An exposed protein surface that mixes small hydrophobic side chains with acidic ones and ends in a glycine-rich tail poses an awkward chemical problem. A binder has to cover the greasy parts without stranding the charges, and hold a tail that offers little but backbone. The target here was the bacterial sulfur carrier protein ThiS, and the binder was an antibody Fv. All structures and binding outcomes below were computed, and none was measured.

Target: MISLEVNGKAVQLEGPTPLLAYIEQLGVNPRTVAVEHNGEILERTAYASITLRDGDRVEIVRMVGGGGFL

Starting Fv: VH: QVQLVQSGAEVKKPGSSVKVSCKASGGSIKKSAVSWVRQAPGQGLEWMGWIISILGTTNYAQKFQGRVIITADESSNTAYMELNSLKSEDTAVYYCAKGPDVKIREYRLLWPDGFDIWGQGTMVTVSS VL: DIVLTQTPLSLPVSLGDQASISCRSSQSLLDDYGDTYLHWYLQKPGQSPKLLIYKVSNRASGVPDRFSGSGSGTDFTLKISRVEAEDLGVYFCSQDLPGYPITFGAGTKLELK

Co-folded model of the target and the binder:
Amino acid sequence: MISLEVNGKAVQLEGPTPLLAYIEQLGVNPRTVAVEHNGEILERTAYASITLRDGDRVEIVRMVGGGGFL
Amino acid sequence: QVQLVQSGAEVKKPGSSVKVSCKASGGSIKKSAVSWVRQAPGQGLEWMGWIISILGTTNYAQKFQGRVIITADESSNTAYMELNSLKSEDTAVYYCAKGPDVKIREYRLLWPDGFDIWGQGTMVTVSS
Amino acid sequence: DIVLTQTPLSLPVSLGDQASISCRSSQSLLDDYGDTYLHWYLQKPGQSPKLLIYKVSNRASGVPDRFSGSGSGTDFTLKISRVEAEDLGVYFCSQDLPGYPITFGAGTKLELK
Repeated sequence: MISLEVNGKAVQLEGPTPLLAYIEQLGVNPRTVAVEHNGEILERTAYASITLRDGDRVEIVRMVGGGGFL
Repeated sequence: QVQLVQSGAEVKKPGSSVKVSCKASGGSIKKSAVSWVRQAPGQGLEWMGWIISILGTTNYAQKFQGRVIITADESSNTAYMELNSLKSEDTAVYYCAKGPDVKIREYRLLWPDGFDIWGQGTMVTVSS
Repeated sequence: DIVLTQTPLSLPVSLGDQASISCRSSQSLLDDYGDTYLHWYLQKPGQSPKLLIYKVSNRASGVPDRFSGSGSGTDFTLKISRVEAEDLGVYFCSQDLPGYPITFGAGTKLELK
């Protein structure tokens, strides 16, 4: 079991979990979100190389801004 | 402080294409939305689109969809705007401009609060 | 698209005058989180636009306090308390409300009488 924080809430997982697998478990298209991992906004190309581990802090959020279409 | 320096003026024939560069120094453009804005002679400002390099995402104003391609090269810290099928009404000064780096607040990724940094502009003249 | 209507389009002044420029949006620029996405730029002759005011009333770095912005919802005002020669040029309002294309007003030319 690992414990981490996702979007400000405590989450428990069975073990180290690939970021992309976790996003898919949420039912979310990875291309539609931005990710901050331990204080760093990730490059999209880095999503495939990140594994969520015990004590991590993750923000998985929608992309919303000027010149964007919802 | 970041500075944006654009490529030089161009004279083009109708039906051709132009590619304008926008090189940043004093900081990376990777985490910001870099926009392209044009201004026809004696006219106002018209937003064309942006790129957010860290997210691999572009968006274009509907008027330019299908004719504009905005790209970035991370290794050279340079953004590009290519406009295809040029017409005389595309004669304008083309600016690159950016706001602050993107940030996450209240479970949203936010980007630019206005354009605080502008390139010097690139005159593109389309004439036969 | 969100339309920004500036008035007046031309504003003749004498140095030392107070100037007031209006920008009206075709819809509210207020989001659900209390931010309002209206900005002001000055373009001096032969130069790139320069950000003056962001989010209605916040002066950008290095902008003198004789510039002030106000307004809410759809109605916005830029004021210059005492016009100086360096303030001459074209003023644009702009909006970048999330989810909408970025748009600009047509501009207000501040010029000497």

Numbering runs sequentially along each chain and follows no antibody scheme. At the start, heavy-chain CDR-H2 lay along target I41 to R44, while CDR-H3 covered target A34, E36 and V61 to G66. Light-chain CDR-L3 followed the tail from target V64 to G68. A script chose the changes, and each mutant was compared with the baseline, the best design up to that point.

Heavy-chain G56Q added a side chain at a CDR-H2 glycine that had no steady target contact. For this mutant, binding was expected to be stronger than the baseline's, and the change was kept. Q56 only grazed target R31, R44 and T45. A polar amide plausibly suited that polar edge, though such light contact explained little.

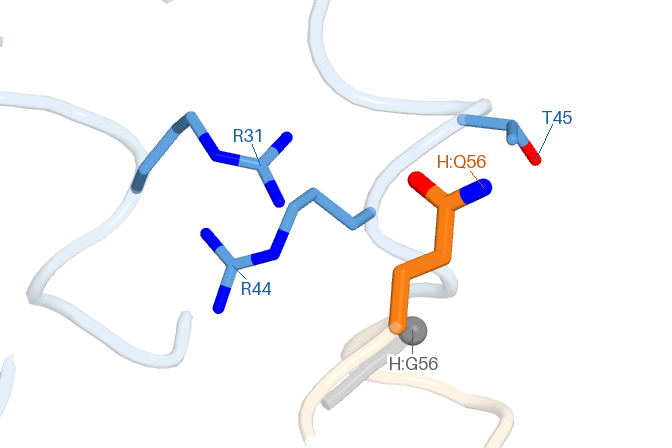
Heavy-chain G56Q near target R31, R44 and T45, with the old side chain gray, the new one orange and target residues blue. Throughout, dashed lines are the polar contacts of just the one model drawn; some don't hold up in repeat predictions, and the text doesn't count them.

Heavy-chain I104V came with light-chain Y100Q. I104, in CDR-H3, had rested against target E36 and V61, and Y100 had made backbone hydrogen bonds with target G67 and G68. On a quick pass, the pair seemed to help predicted binding, and both were carried forward. V104 touched target E59 as well as E36 and V61, while Q100 kept only the G67 bond. Heavy-chain Y107 gained target G8, light-chain G99 bonded with target G65, and light-chain I102 lost target G67. The shorter valine may have let its loop settle closer, but this mutant could not separate the two changes.

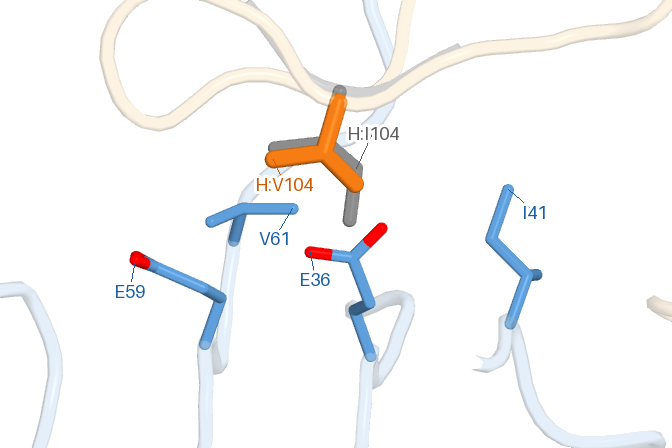
Heavy-chain I104V among target E36, I41, E59 and V61.

Heavy-chain P100G replaced a CDR-H3 proline with no steady hold on the target. It yielded a binder predicted to grip less firmly than the baseline and was dropped. G100 made no contact either, but heavy-chain R108 lost target V64, and heavy-chain L109 lost target I41 and its backbone bond with R62. Heavy-chain T57 picked up target M63. The proline may have braced the loop for those lost contacts.

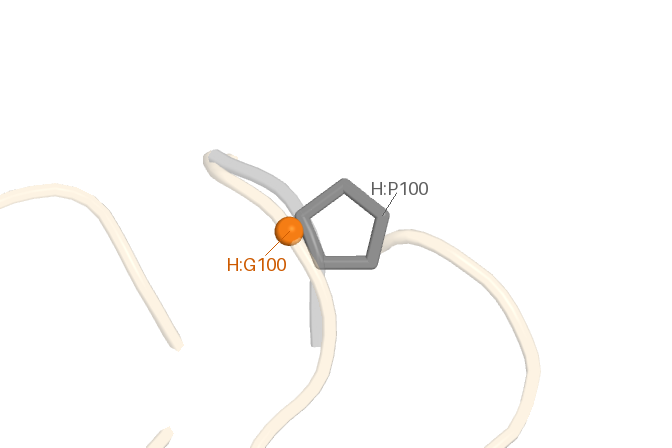
Heavy-chain P100G, with no target residue close enough to draw.

Light-chain I102M changed a CDR-L3 residue that sat against target G66. With this change, predicted binding was far poorer, and the baseline stayed. The mutant could not be placed on the target with confidence, so its contacts were unknown. A compact isoleucine may have supported the tail better than a long, flexible methionine could.

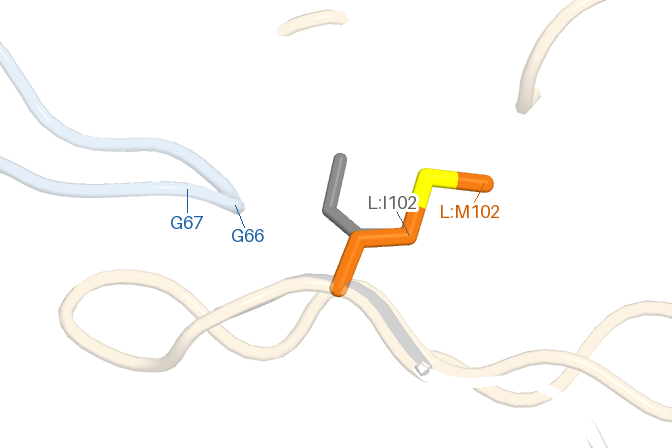
Light-chain I102M laid onto the earlier design's pose, beside target G66 and G67.

Heavy-chain L55I swapped isomers at a CDR-H2 leucine that packed against target A34 and M63 and hydrogen-bonded to target R44 through its backbone. The change was computed to be unfavorable for binding and was discarded. I55 kept M63 and the R44 bond but lost A34, while heavy-chain V104 gained target I41. Branching next to the backbone probably fitted this hydrophobic patch less well.

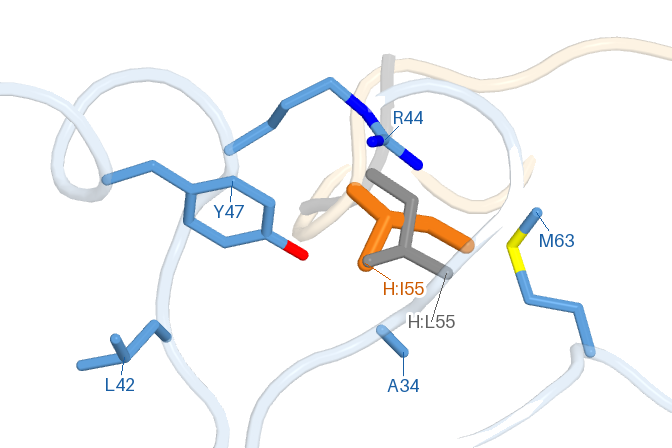
Heavy-chain L55I among target A34, L42, R44, Y47 and M63.

Heavy-chain Y107H altered a CDR-H3 tyrosine lying against target N7, G8 and E59. Binding was expected to be stronger than the baseline's, and this became the new baseline. H107 kept N7, gave up G8 and formed a hydrogen bond to E59. The smaller ring apparently put a donor within reach of the carboxylate, which tyrosine had only leaned on.

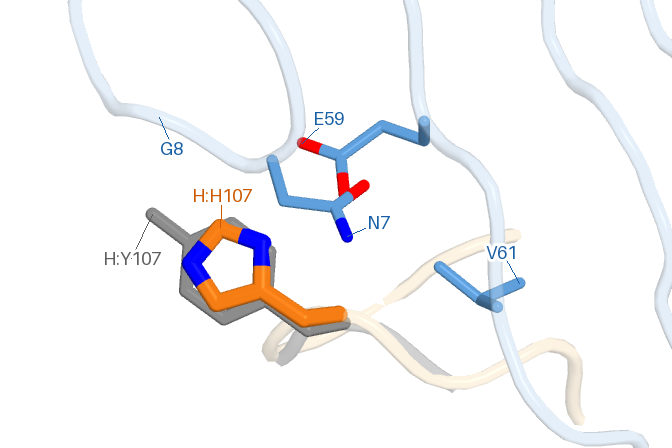
Heavy-chain Y107H near target N7, G8, E59 and V61.

Heavy-chain V104I restored the original residue where valine touched target E36, E59 and V61. A first look suggested that it hurt predicted binding, so valine stayed. I104 touched the same three residues, leaving no contact difference to explain the result. In this background, the extra carbon may have been an awkward fit.

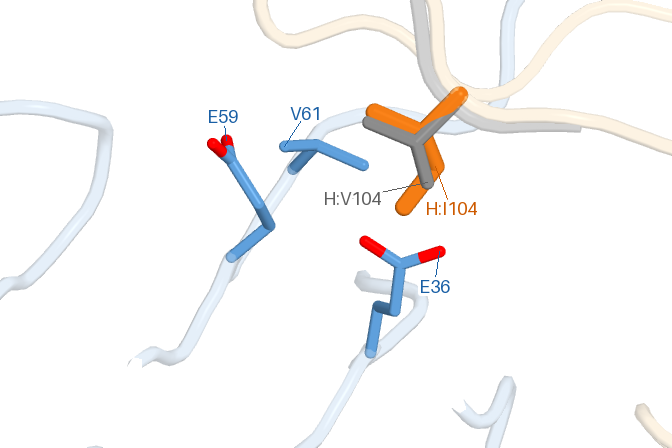
Heavy-chain V104I beside target E36, E59 and V61.

Heavy-chain W50Y replaced a CDR-H2 tryptophan that lay against target G67 and hydrogen-bonded to the backbone of target G66 and G67. The resulting binder was modelled as gripping less firmly than the baseline and was set aside. Y50 still covered G67 but made neither bond. Heavy-chain L109 also lost its backbone bonds with target R62 and V64, and heavy-chain R108 lost V64. The tyrosine hydroxyl apparently could not stand in for the indole NH in holding the tail.

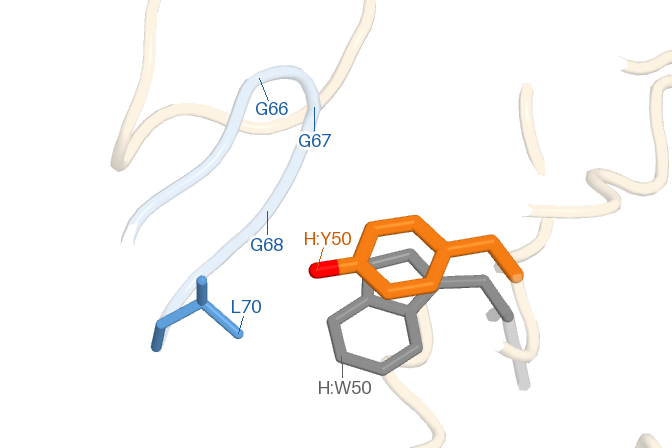
Heavy-chain W50Y beside target G66, G67, G68 and L70.

Light-chain L97I changed a CDR-L3 residue that only brushed target G65 and G66. Binding was predicted to be comparable, and the baseline was retained. I97 brushed G66 alone. With so little contact, the shape of this side chain probably mattered little.

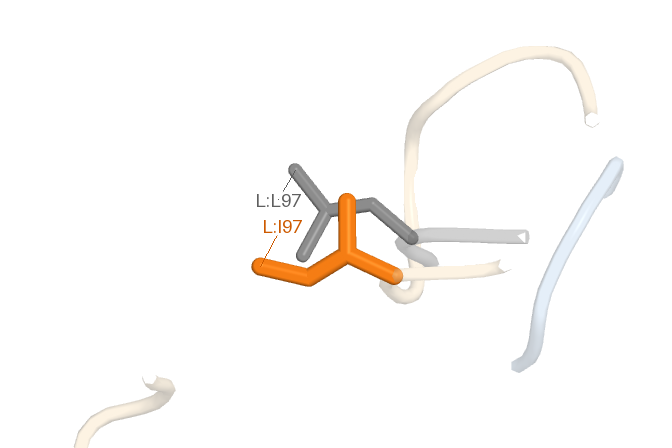
Heavy-chain residues aside, light-chain L97I is shown with no target residue close enough to draw.

Heavy-chain I54R, N59H and L109N were made together. I54 had packed along target I41, L42 and E43 and paired its backbone with target R44. N59 had bonded to the backbone of target G67 and touched F69. L109 had covered target A34, I41 and M63, with backbone bonds to R62 and V64. The set was computed to be strongly unfavorable and was rejected. The Fv took a different pose, in which R54 formed a salt bridge with target E36 and touched V61, H59 kept only F69, and N109 had no steady contact. Making two hydrophobic anchors polar likely cost more than the salt bridge returned, though no single change could be blamed.

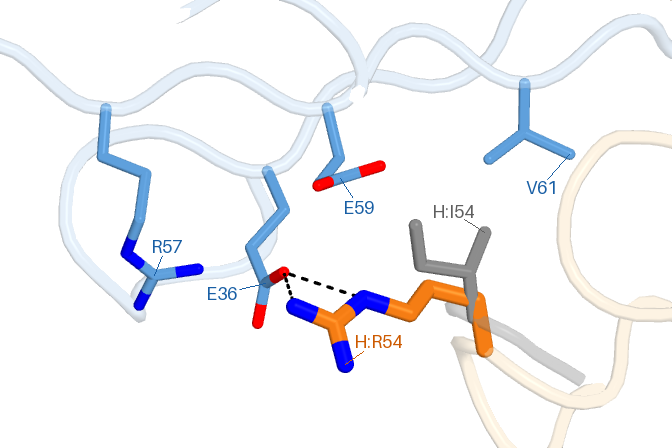
Heavy-chain I54R with the old binder laid onto the new pose, near target E36, R57, E59 and V61.

Heavy-chain W111L was paired with light-chain D96S. W111 had spanned target M63, V64 and G65 and bonded to the backbone of G66, and D96 had its own backbone bond with G66. We expected this mutant to bind more weakly than the baseline, and it was not kept. L111 merely grazed target G68 and F69, and S96 grazed G68. Heavy-chain W50 lost target G67 and heavy-chain R108 lost target V64, despite new contacts for heavy-chain T57, H107 and L109. The tail seemed to have slipped once both G66 bonds were gone.

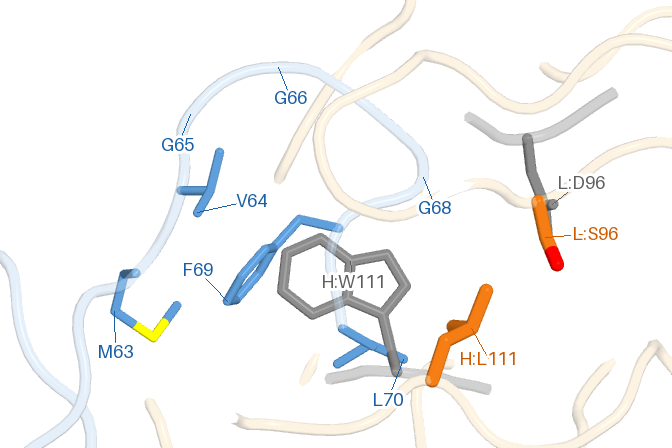
Heavy-chain W111L and light-chain D96S along target M63 to G66, G68, F69 and L70.

Heavy-chain L55V came with light-chain P98V. L55 had held target A34, M63 and R44, and P98 had rested on target V64 and G65. At a glance, the pair seemed to hurt predicted binding, and neither was adopted. V55 kept the leucine's contacts, while V98 traded G65 for target F69. Heavy-chain T57 gained target R44 and M63, but heavy-chain W111 lost target M63, V64 and its G66 bond. That loosening may explain the result, and either change could have caused it.

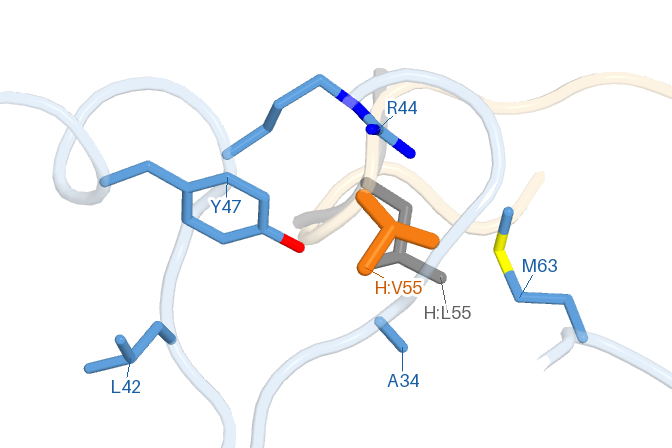
Heavy-chain L55V among target A34, L42, R44, Y47 and M63.

Heavy-chain V104N was combined with light-chain Q100T. V104 had packed against target E36, E59 and V61, and Q100 had a backbone bond with target G67. Together they yielded a binder predicted to grip far less firmly, and the baseline stood. T100 kept its bond. N104 hydrogen-bonded to both glutamates but lost V61. Bonds to exposed carboxylates compete with water and may have been a poor trade for hydrophobic contact, although the light-chain change could also have contributed.

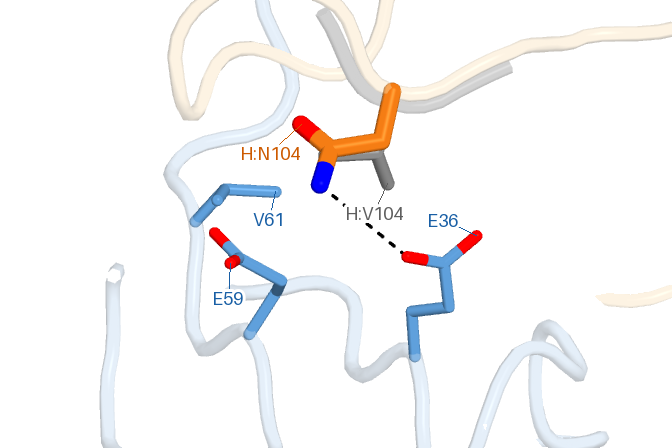
Heavy-chain V104N beside target E36, E59 and V61.

Heavy-chain L55F, V104I and P112H were introduced together. L55 had contacted target A34, M63 and R44, V104 had contacted target E36, E59 and V61, and P112 had no steady partner. With these changes, predicted binding was better, and all three entered the baseline. The pose shifted. F55 covered A34, M63 and now target I41, without the R44 bond, while I104 kept the valine's partners and H112 made no steady contact. Heavy-chain T57 gained target M63 and heavy-chain H107 packed against E59, but heavy-chain W47 and W50 lost contacts with the tail. Broader hydrophobic coverage by the phenyl ring was a plausible reason, especially as V104I alone had fared worse, but it was not isolated from P112H.

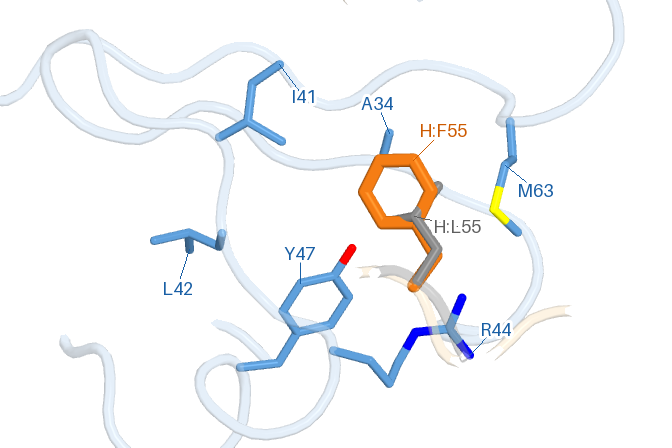
Heavy-chain L55F among target A34, I41, L42, R44, Y47 and M63.

Heavy-chain P100G and W111F were joined by light-chain L97F. In the shifted pose, W111 only skimmed target M63, and the other two had no steady contact. The combination was computed to be neutral for binding and was not taken up. F111 still skimmed M63, G100 and F97 stayed clear, and heavy-chain I104 gained target A34. The proline and tryptophan may have mattered less in this pose, or the changes may have offset one another.

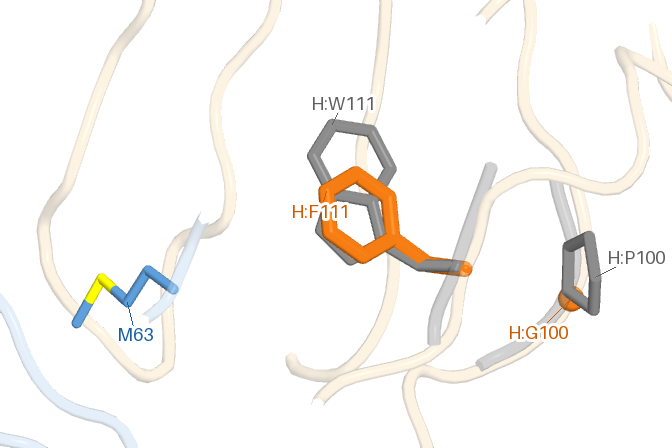
Heavy-chain W111F and P100G, with target M63.

Heavy-chain F55D put a carboxylate where the ring had covered target A34, I41 and M63. Binding was expected to be far weaker than the baseline's, and phenylalanine stayed. No reliable pose emerged. Aspartate would both remove the hydrophobic cover and bring a charge onto a nonpolar patch, a likely reason for the loss.

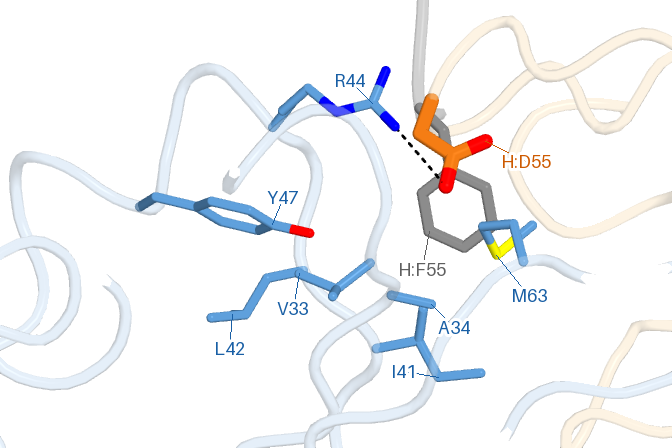
Heavy-chain F55D near target V33, A34, I41, R44 and M63.

Light-chain Y33H changed a CDR-L1 tyrosine in faint contact with target G67. On a quick pass it seemed neutral for predicted binding, and the baseline was unchanged. H33 had no steady contact, suggesting that the tyrosine had contributed little.

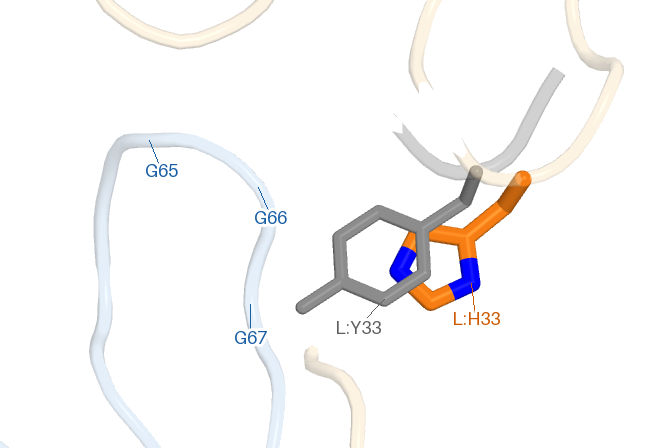
Light-chain Y33H near target G65, G66 and G67.

Heavy-chain F55Y and H107N were made with light-chain P98V. F55 had covered target A34, I41 and M63. H107 had touched target N7 and E59, with a hydrogen bond to E59 and a backbone bond with target G68. P98 had grazed target V64 and G65. The mutant was modelled as gripping far less firmly than the baseline and was dropped. The pose shifted, with Y55 losing I41 but bonding to target R44, and N107 only brushing N7, E59 and V61. V98 packed against V64 and G65, and heavy-chain W47 and W50 regained tail contacts, while heavy-chain T57 lost M63. The tail contacts apparently did not make up for losses on the folded body, though the three changes could not be separated.

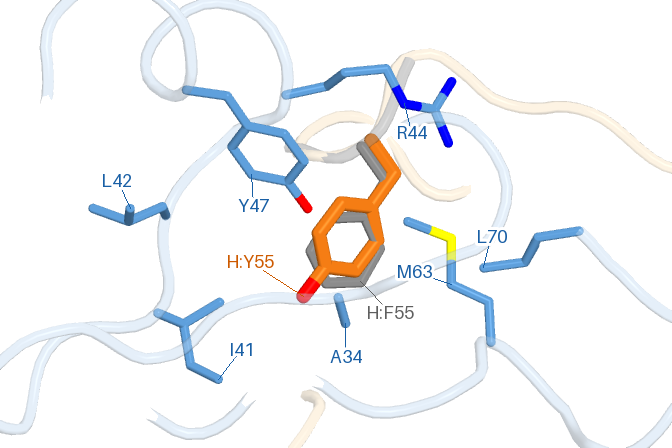
Heavy-chain F55Y near target A34, I41, R44, M63 and L70.

The best design overall was therefore the mutant that introduced heavy-chain L55F, V104I and P112H. It differed from the start by heavy-chain L55F, G56Q, Y107H and P112H and light-chain Y100Q, with heavy-chain position 104 back at isoleucine. It was predicted to bind far better than the starting Fv, with moderate confidence in the modelled interface.

Final Fv: VH: QVQLVQSGAEVKKPGSSVKVSCKASGGSIKKSAVSWVRQAPGQGLEWMGWIISIFQTTNYAQKFQGRVIITADESSNTAYMELNSLKSEDTAVYYCAKGPDVKIREHRLLWHDGFDIWGQGTMVTVSS VL: DIVLTQTPLSLPVSLGDQASISCRSSQSLLDDYGDTYLHWYLQKPGQSPKLLIYKVSNRASGVPDRFSGSGSGTDFTLKISRVEAEDLGVYFCSQDLPGQPITFGAGTKLELK

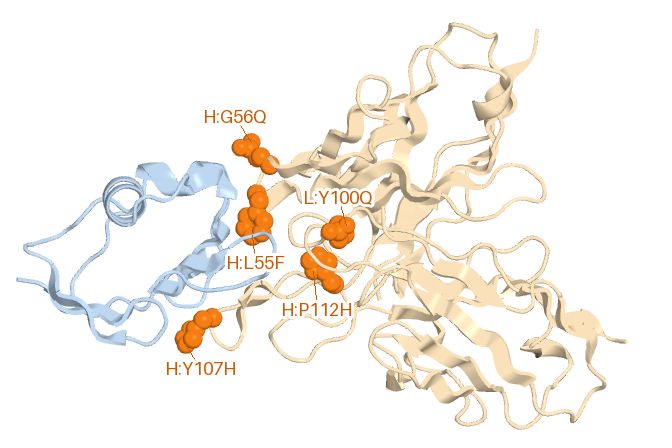
The whole final complex, with the target pale blue, the binder pale orange and side chains that differ from the start as orange spheres.

For this target, the predictions favored hydrophobic cover over A34, I41 and M63, supplied by heavy-chain F55 and L109, with heavy-chain I54 along target I41 to E43 and backbone-paired with R44. At heavy-chain 55, leucine or phenylalanine was preferred, while isoleucine and aspartate fared worse alone, and valine and tyrosine did so in combinations. Heavy-chain 104 called for a small aliphatic side chain against target V61, with valine ahead in the one direct comparison and isoleucine accommodated in the final design.

Polar groups were favored around the rim: histidine at heavy-chain 107 bonding to target E59, and glutamine at heavy-chain 56 beside target R44. Heavy-chain K30 formed a salt bridge with target E43 in both the starting and final designs, though heavy-chain E74 left an untested like charge nearby.

Before the pose shifted, the predictions also favored keeping heavy-chain W50 and W111 and light-chain I102 at the glycine tail, and heavy-chain P100 within CDR-H3, although the final design leaned mostly on the folded body. They argued against putting charge on the hydrophobic patch, and against trading nonpolar anchors for new hydrogen bonds or salt bridges.